Engineer: The target is a DUF1573 domain-containing protein from Bacteroidota. The site lies mostly on its beta strands, with some loop and helix residues, and the binder is a nanobody.

Target sequence: MIHTMKNRFIPVLLIAVLLSGCSTGSEENAISKGIELYFEEPVHDYGELPKDGDGTWIFRCKNLGEEAIVINRVRSTCGCTVPQWPREPLEPGSTGEIVVKYNTAQTGTFMKSLYVYSTAANTPVKLQIKGKVLPEAS

Starting nanobody: QVQLVESGGGLVQVGGSLRLSCVVSGSAFDNSIVGWYRQAPGKRREMVADINFFGIAQYAGSVKGRFTISRDNAKKTSYLQMNNVKPEDTGVYYCRLWNIDDYWGQGTQVTVSS

This is the structural model for those sequences.
Amino acid sequence: MIHTMKNRFIPVLLIAVLLSGCSTGSEENAISKGIELYFEEPVHDYGELPKDGDGTWIFRCKNLGEEAIVINRVRSTCGCTVPQWPREPLEPGSTGEIVVKYNTAQTGTFMKSLYVYSTAANTPVKLQIKGKVLPEAS
Amino acid sequence: QVQLVESGGGLVQVGGSLRLSCVVSGSAFDNSIVGWYRQAPGKRREMVADINFFGIAQYAGSVKGRFTISRDNAKKTSYLQMNNVKPEDTGVYYCRLWNIDDYWGQGTQVTVSS
Repeated sequence: MIHTMKNRFIPVLLIAVLLSGCSTGSEENAISKGIELYFEEPVHDYGELPKDGDGTWIFRCKNLGEEAIVINRVRSTCGCTVPQWPREPLEPGSTGEIVVKYNTAQTGTFMKSLYVYSTAANTPVKLQIKGKVLPEAS
Repeated sequence: QVQLVESGGGLVQVGGSLRLSCVVSGSAFDNSIVGWYRQAPGKRREMVADINFFGIAQYAGSVKGRFTISRDNAKKTSYLQMNNVKPEDTGVYYCRLWNIDDYWGQGTQVTVSS
């Protein structure tokens, strides 16, 4: 019996490892907790700010839900304005920005809350800003 | 398919400057938030800077005034200009696109020598 060795190249179907660059572990954890309007950093610490300095921060969010999210309003406790938030529906997977401006005219330590009201299951979302406004160095 | 390729890392002296680049292939660059993140050994990955499609940037407090993020939408490229570098800036720097999907580059090493 003649043993013949065939060069058999089975076309390996490369199961392309579709590690589609989807959500990080943080987004997956948020989804498992029922979070739809997701803020990766819901608390912002400015650290130290100069008096009359730039108090602007942008809270970035994403719709992790399966339905469009409408942000109805953003309310703050005081001392800051929210000049910009998404007015159009956030489609599933899309990102949005909530712009906050803290008034740095008053010196001292601060901690302020903002509340984001939306059609998401996790409404309202509490955001925080904190920091310390230093005295003017003139 | 979306690919992010960082370059420009390497060895730099304390107080020196370095410019990182992130070139993006594919269509995901539009309407994205481009971010630069870094990870030192044994530490969590941390945000360094990000910039929206309209060029509005923000920075971690530890780098504000020293680093500048920019983007060239025509070239689908983001830059991180690192000036006056410090030993604590040592780490692997990652480019990120955050839009409908979340894409990360492979990272580029920056080492600040004293």

Analyst: The structures are computed, so every effect on binding is a prediction, not a measurement. The target offers hydrophobic Trp57 and Ile58, basic Arg60 and Lys62, and acidic Glu27, Glu40 and Glu97. Numbering runs sequentially along each chain, without an antibody scheme.

Engineer: The first round puts methionine in place of Ile56, in the binder's CDR2. What happens?

Analyst: The modelled interaction gets stronger. Isoleucine only grazes target Ile58 and Arg60. With methionine the pose shifts, the side chain rests against Ile58, and the backbone hydrogen-bonds to Arg60. A flexible, unbranched chain may settle more easily here. This becomes the working design.

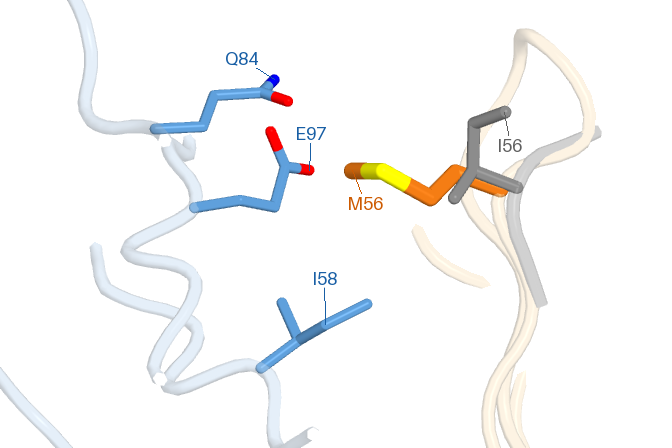
Methionine (orange) in place of Ile56 (gray), with target Ile58, Gln84 and Glu97 in blue and the old binder laid onto the new pose. Only one of the repeated predictions is pictured each time, with dashes for its possible hydrogen bonds; some don't hold up in repeat predictions, and the text doesn't count them.

Engineer: And arginine in place of Tyr59, also in CDR2?

Analyst: Predicted binding is essentially unchanged. The pose moves, but either residue merely brushes target Trp57, which may be why the swap matters little. Tyrosine stays.

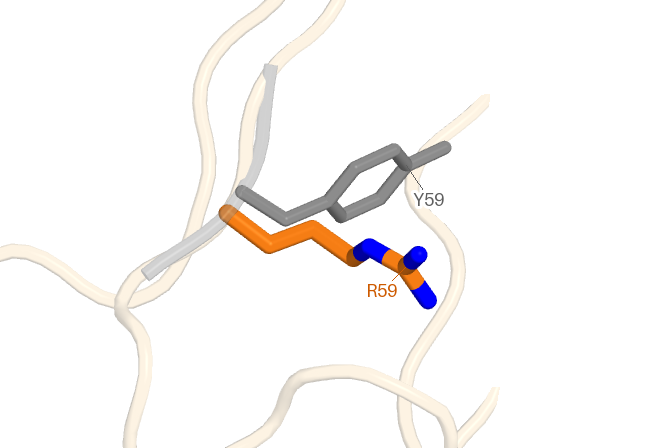
Arginine in place of Tyr59, with no target residue close enough to draw.

Engineer: What about aspartate in place of Trp98, in CDR3?

Analyst: That is a large predicted loss. Tryptophan lies against target Tyr38, Arg60, Cys61 and Lys62 and hydrogen-bonds to Glu27, while the variant has no reliable placement. Aspartate probably fails to cover that surface, and brings negative charge toward Glu27.

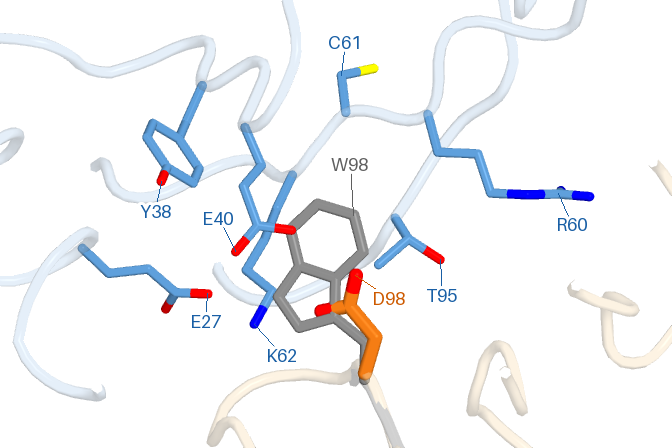
Aspartate in place of Trp98, laid onto the earlier pose, with target Glu27, Tyr38, Arg60 and Lys62.

Engineer: Take methionine in place of Tyr59 together with threonine in place of CDR3's Asp102.

Analyst: The pair is expected to enhance affinity, and both enter the working design. Position 59 still only skims target Trp57. Asp102 sits near the like charges of target Glu27 and Glu40, whereas threonine lightly touches Cys22, Ser23, Glu27 and Lys62. Relief of repulsion is plausible, though neither replacement is isolated.

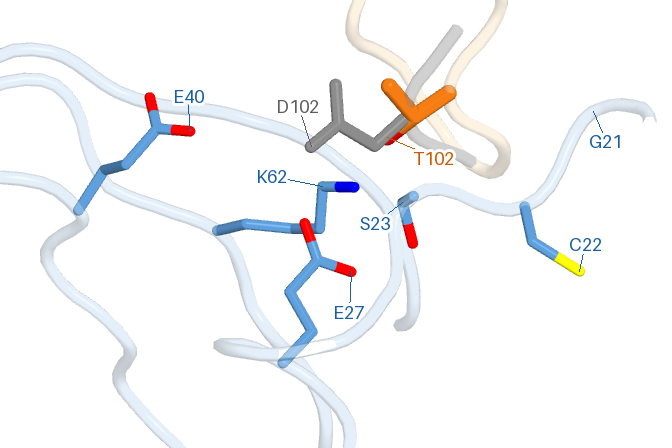
Threonine in place of Asp102, near target Cys22, Ser23, Glu27, Glu40 and Lys62.

Engineer: How does lysine in place of Asn52, in CDR2, fare?

Analyst: It is far less likely to bind, by the model. Asparagine sits against target Glu97 and hydrogen-bonds to it; with lysine, no dependable pose emerges. Opposite charges look attractive, but the longer chain may not fit.

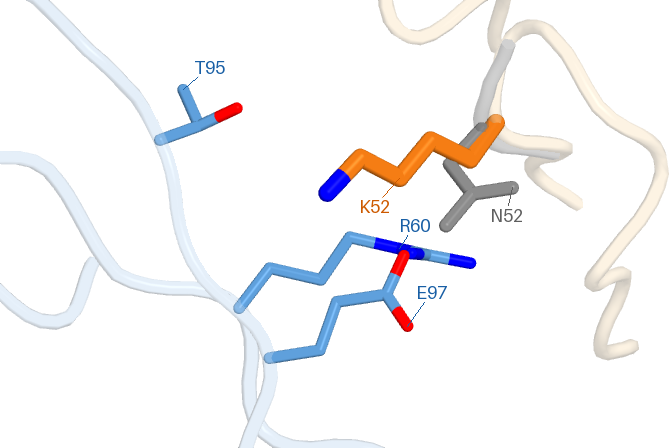
Lysine in place of Asn52, with target Arg60, Thr95 and Glu97.

Engineer: And histidine in place of Asn52, with leucine in place of CDR1's Ile33?

Analyst: The modelled interaction gets weaker. Position 33 keeps target Arg60 but loses Thr95, and histidine trades Glu97 for packing and hydrogen bonds with Thr95. Binder Met56 gains a backbone hydrogen bond to target Glu97, while binder Asp50 stops packing against Arg60. The new contacts apparently do not repay the old, so neither replacement is kept.

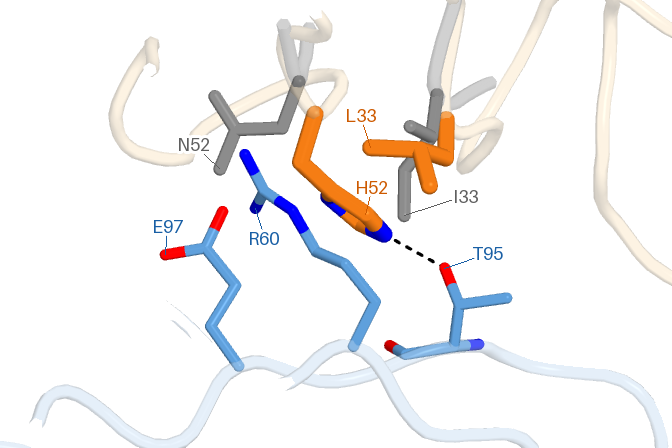
Histidine in place of Asn52 and leucine in place of Ile33, with target Arg60, Thr95 and Glu97.

Engineer: What follows from isoleucine in place of CDR2's Ala57, plus glutamate in place of Thr102?

Analyst: A large predicted loss. Alanine has faint contact with target Ile58 and Arg60, threonine with the patch around Glu27, and the variant cannot be placed with confidence. Restored negative charge or added bulk could be responsible.

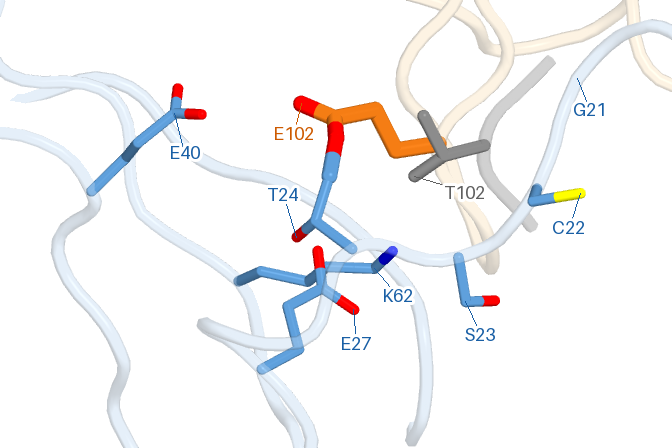
Glutamate in place of Thr102, near target Ser23, Glu27, Glu40 and Lys62.

Engineer: This round has threonine in place of Asp50 and glutamate in place of Gln58, both in CDR2.

Analyst: Together they are expected to reduce affinity sharply. Asp50 forms a salt bridge with target Arg60. Gln58 lies against target Trp57 and Ile58 and hydrogen-bonds to the latter's backbone. Changing both leaves the pose uncertain, and the blame cannot be divided.

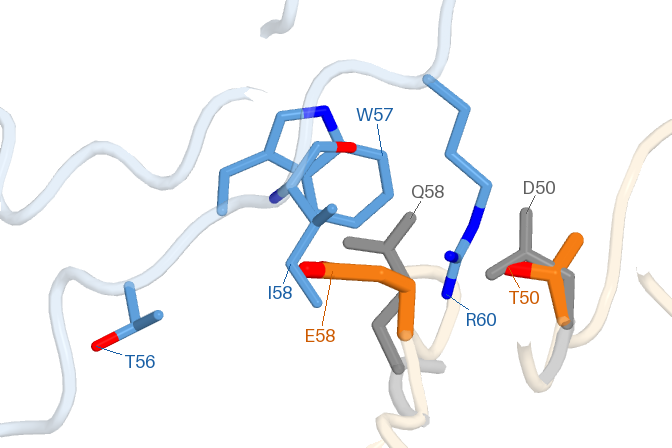
Threonine in place of Asp50 and glutamate in place of Gln58, laid onto the earlier pose, with target Trp57, Ile58 and Arg60.

Engineer: What about serine in place of Thr102?

Analyst: The modelled interaction gets much weaker, with no trustworthy pose. Serine keeps the hydroxyl and lacks only a methyl group, and threonine's light contacts do not explain so large an effect. Being neutral is apparently not enough here.

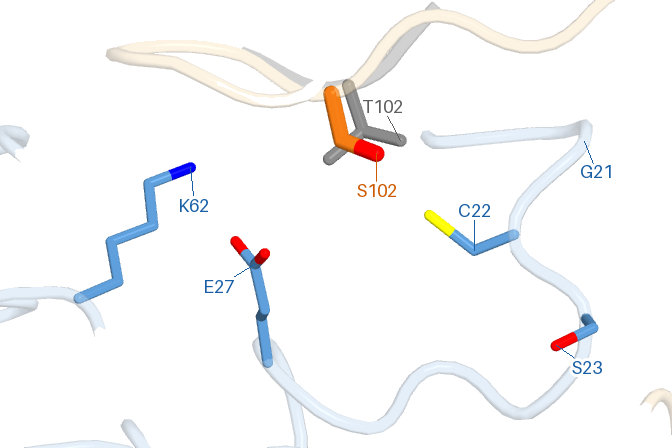
Serine in place of Thr102, with target Cys22, Ser23, Glu27 and Lys62.

Engineer: And glutamate in place of Gln58 by itself?

Analyst: That alone brings a large predicted loss, and no clear binding arrangement. Glutamine's amide can donate a hydrogen bond to the backbone of target Ile58. Glutamate has a similar shape but normally cannot donate, and would put a charge against a hydrophobic patch.

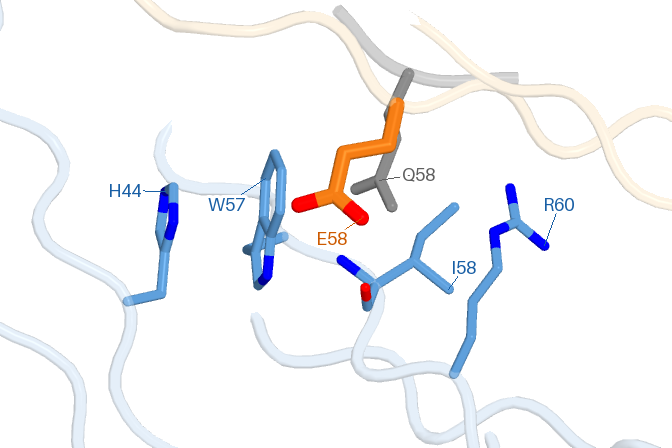
Glutamate in place of Gln58, laid onto the earlier pose, with target His44, Trp57, Ile58 and Arg60.

Engineer: How about glycine in place of Asn52, with asparagine in place of Gln58?

Analyst: A predicted gain, and both join the working design. Asn58 preserves the packing against target Trp57 and Ile58 and the backbone hydrogen bond. Gly52 gives up the bond to target Glu97, only grazing it and Arg60. Binder Met56 now reaches target Val99, and framework Lys64 hydrogen-bonds to the backbone of target Asp54, though binder Asp50 loses its packing against Arg60. Smaller residues may let the surfaces settle together, but neither earns the credit alone.

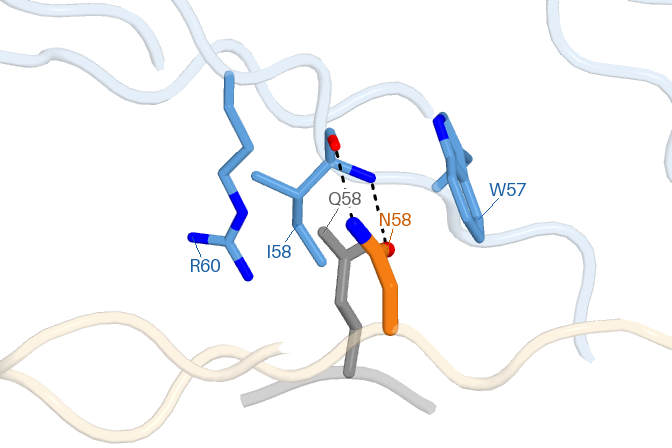
Asparagine in place of Gln58, with target Trp57, Ile58 and Arg60.

Engineer: Now alanine in place of Ile33, and leucine in place of Gly52?

Analyst: By the model, binding becomes far less likely, and no pose is convincing. Alanine would shrink the surface that Ile33 presents to target Arg60 and Thr95, while leucine may crowd the space by Glu97.

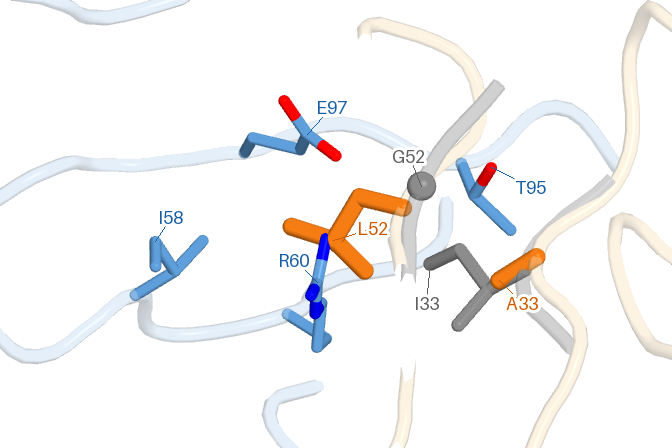
Alanine in place of Ile33 and leucine in place of Gly52, laid onto the earlier pose, with target Arg60, Thr95 and Glu97.

Engineer: In CDR3, what of aspartate in place of Asn99, with glycine in place of Ile100?

Analyst: Expected affinity drops steeply. The backbone hydrogen bond to target Lys62 passes from position 99 to 100, and isoleucine's packing against target Gly93 gives way to a glancing contact from Asp99. Binder Lys64 also loses target Asp54. Lost packing and a looser loop may both contribute.

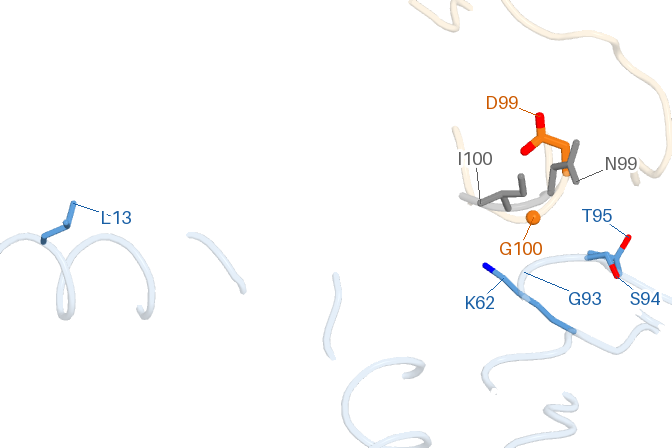
Aspartate in place of Asn99 and glycine in place of Ile100, near target Lys62, Gly93 and Thr95.

Engineer: And aspartate in place of Ile51, in CDR2?

Analyst: The modelled interaction gets far weaker. Either residue scarcely meets target Arg60, but the pose shifts: binder Asp50 regains packing against Arg60, and binder Lys64 loses its bond to Asp54. Isoleucine may be supporting the nanobody's own fold.

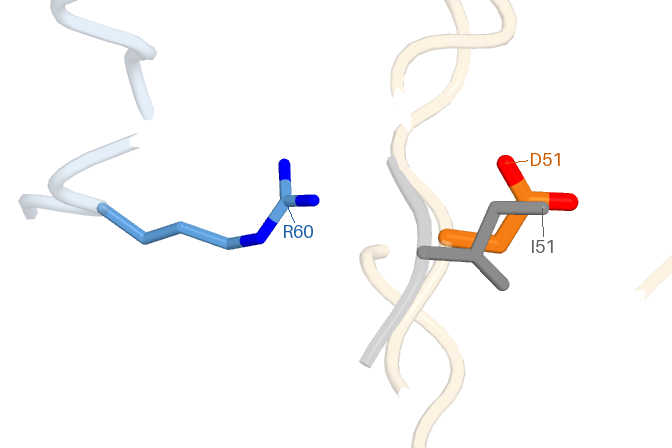
Aspartate in place of Ile51, with target Arg60.

Engineer: What does tryptophan in place of Asn58 do?

Analyst: It is expected to reduce affinity greatly, leaving the pose unresolved. An aromatic ring might seem suited to target Trp57 and Ile58, but it is probably too bulky to reproduce the amide's hydrogen bond to that backbone.

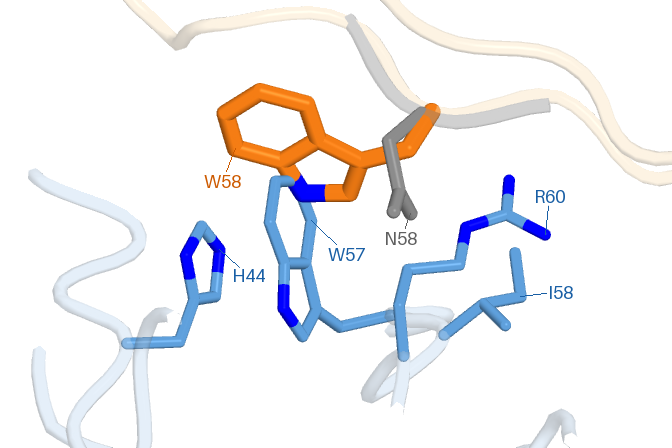
Tryptophan in place of Asn58, laid onto the earlier pose, with target His44, Trp57, Ile58 and Arg60.

Engineer: And arginine in place of Tyr103, in CDR3?

Analyst: The predicted loss is large, although neither residue contacts the target steadily. Binder Trp98 switches its hydrogen bond from target Glu27 to Glu40 and packs there, binder Ile100 leaves Gly93, and binder Asp50 regains packing against Arg60. The effect looks indirect, perhaps through the shape of CDR3.

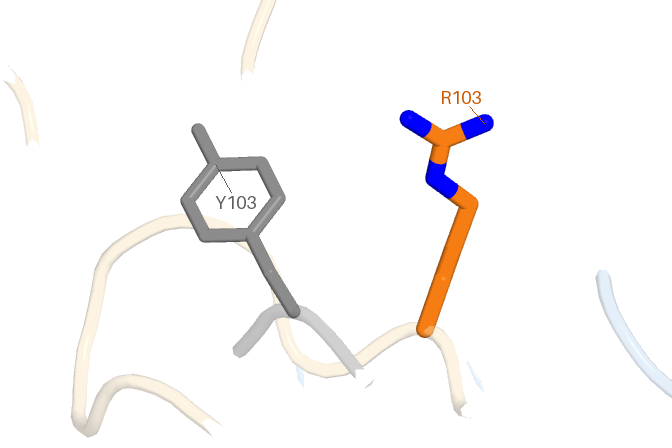
Arginine in place of Tyr103, with the old binder laid onto the new pose and no target residue close enough to draw.

Engineer: What about leucine in place of Gly52 alone?

Analyst: Binding is much less likely, by the model. Glycine's slight contact with target Arg60 and Glu97 gives way to no reliable pose, even with binder Ile33 intact. That suggests little room at position 52.

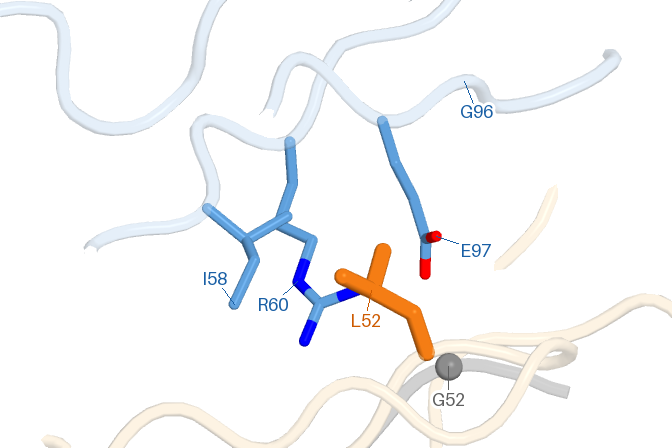
Leucine in place of Gly52, laid onto the earlier pose, with target Ile58, Arg60, Gly96 and Glu97.

Engineer: And glutamate in place of Asp50, with tyrosine in place of Gly52?

Analyst: A large predicted loss, without a credible pose. Glutamate keeps the charge that pairs with target Arg60 but lengthens the reach. Tyrosine may overfill position 52, so glutamate's own effect is unknown.

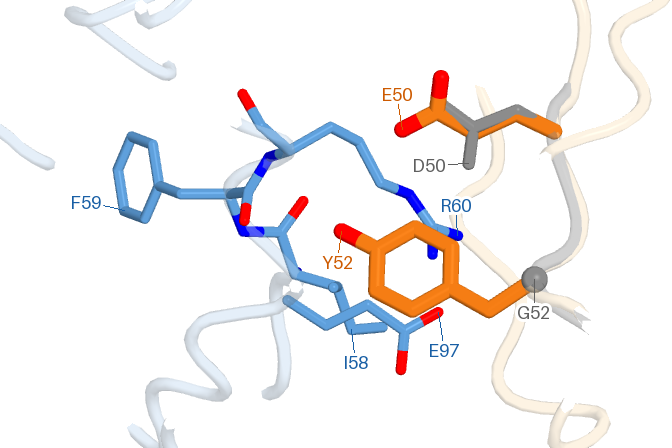
Glutamate in place of Asp50 and tyrosine in place of Gly52, laid onto the earlier pose, with target Ile58, Phe59, Arg60 and Glu97.

Engineer: Which design comes out best?

Analyst: The working design with Gly52, Met56, Asn58, Met59 and Thr102. Its modelled interaction is far stronger than the starting nanobody's, and its interface is predicted with confidence.

Final nanobody: QVQLVESGGGLVQVGGSLRLSCVVSGSAFDNSIVGWYRQAPGKRREMVADIGFFGMANMAGSVKGRFTISRDNAKKTSYLQMNNVKPEDTGVYYCRLWNIDTYWGQGTQVTVSS

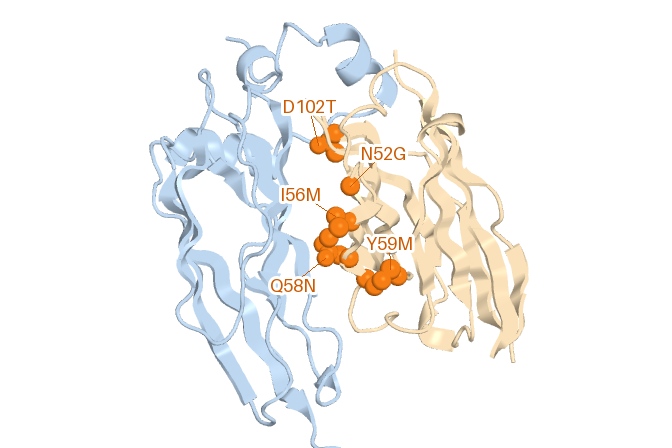
The whole final complex, with the target pale blue, the binder pale orange and side chains that differ from the start as orange spheres.

Engineer: So what does this target want from a binder?

Analyst: The predictions favor surrounding target Arg60 with an acid at binder position 50, hydrophobic Ile33 and the broad ring of Trp98. The target's Trp57, Ile58 and Val99 suit binder Met47, a flexible hydrophobic residue at 56 and a neutral amide at 58. In CDR3, Arg96 pairs with target Glu40, Asn99's backbone bonds to Lys62, and Ile100 covers Gly93.

They also favor a small residue at binder position 52, threonine at 102, and keeping Ile51 and Tyr103 despite their scant contact. They argue against bulk at 52 or 58, acids at 51, 58 or 98, and serine, or probably an acid, at 102.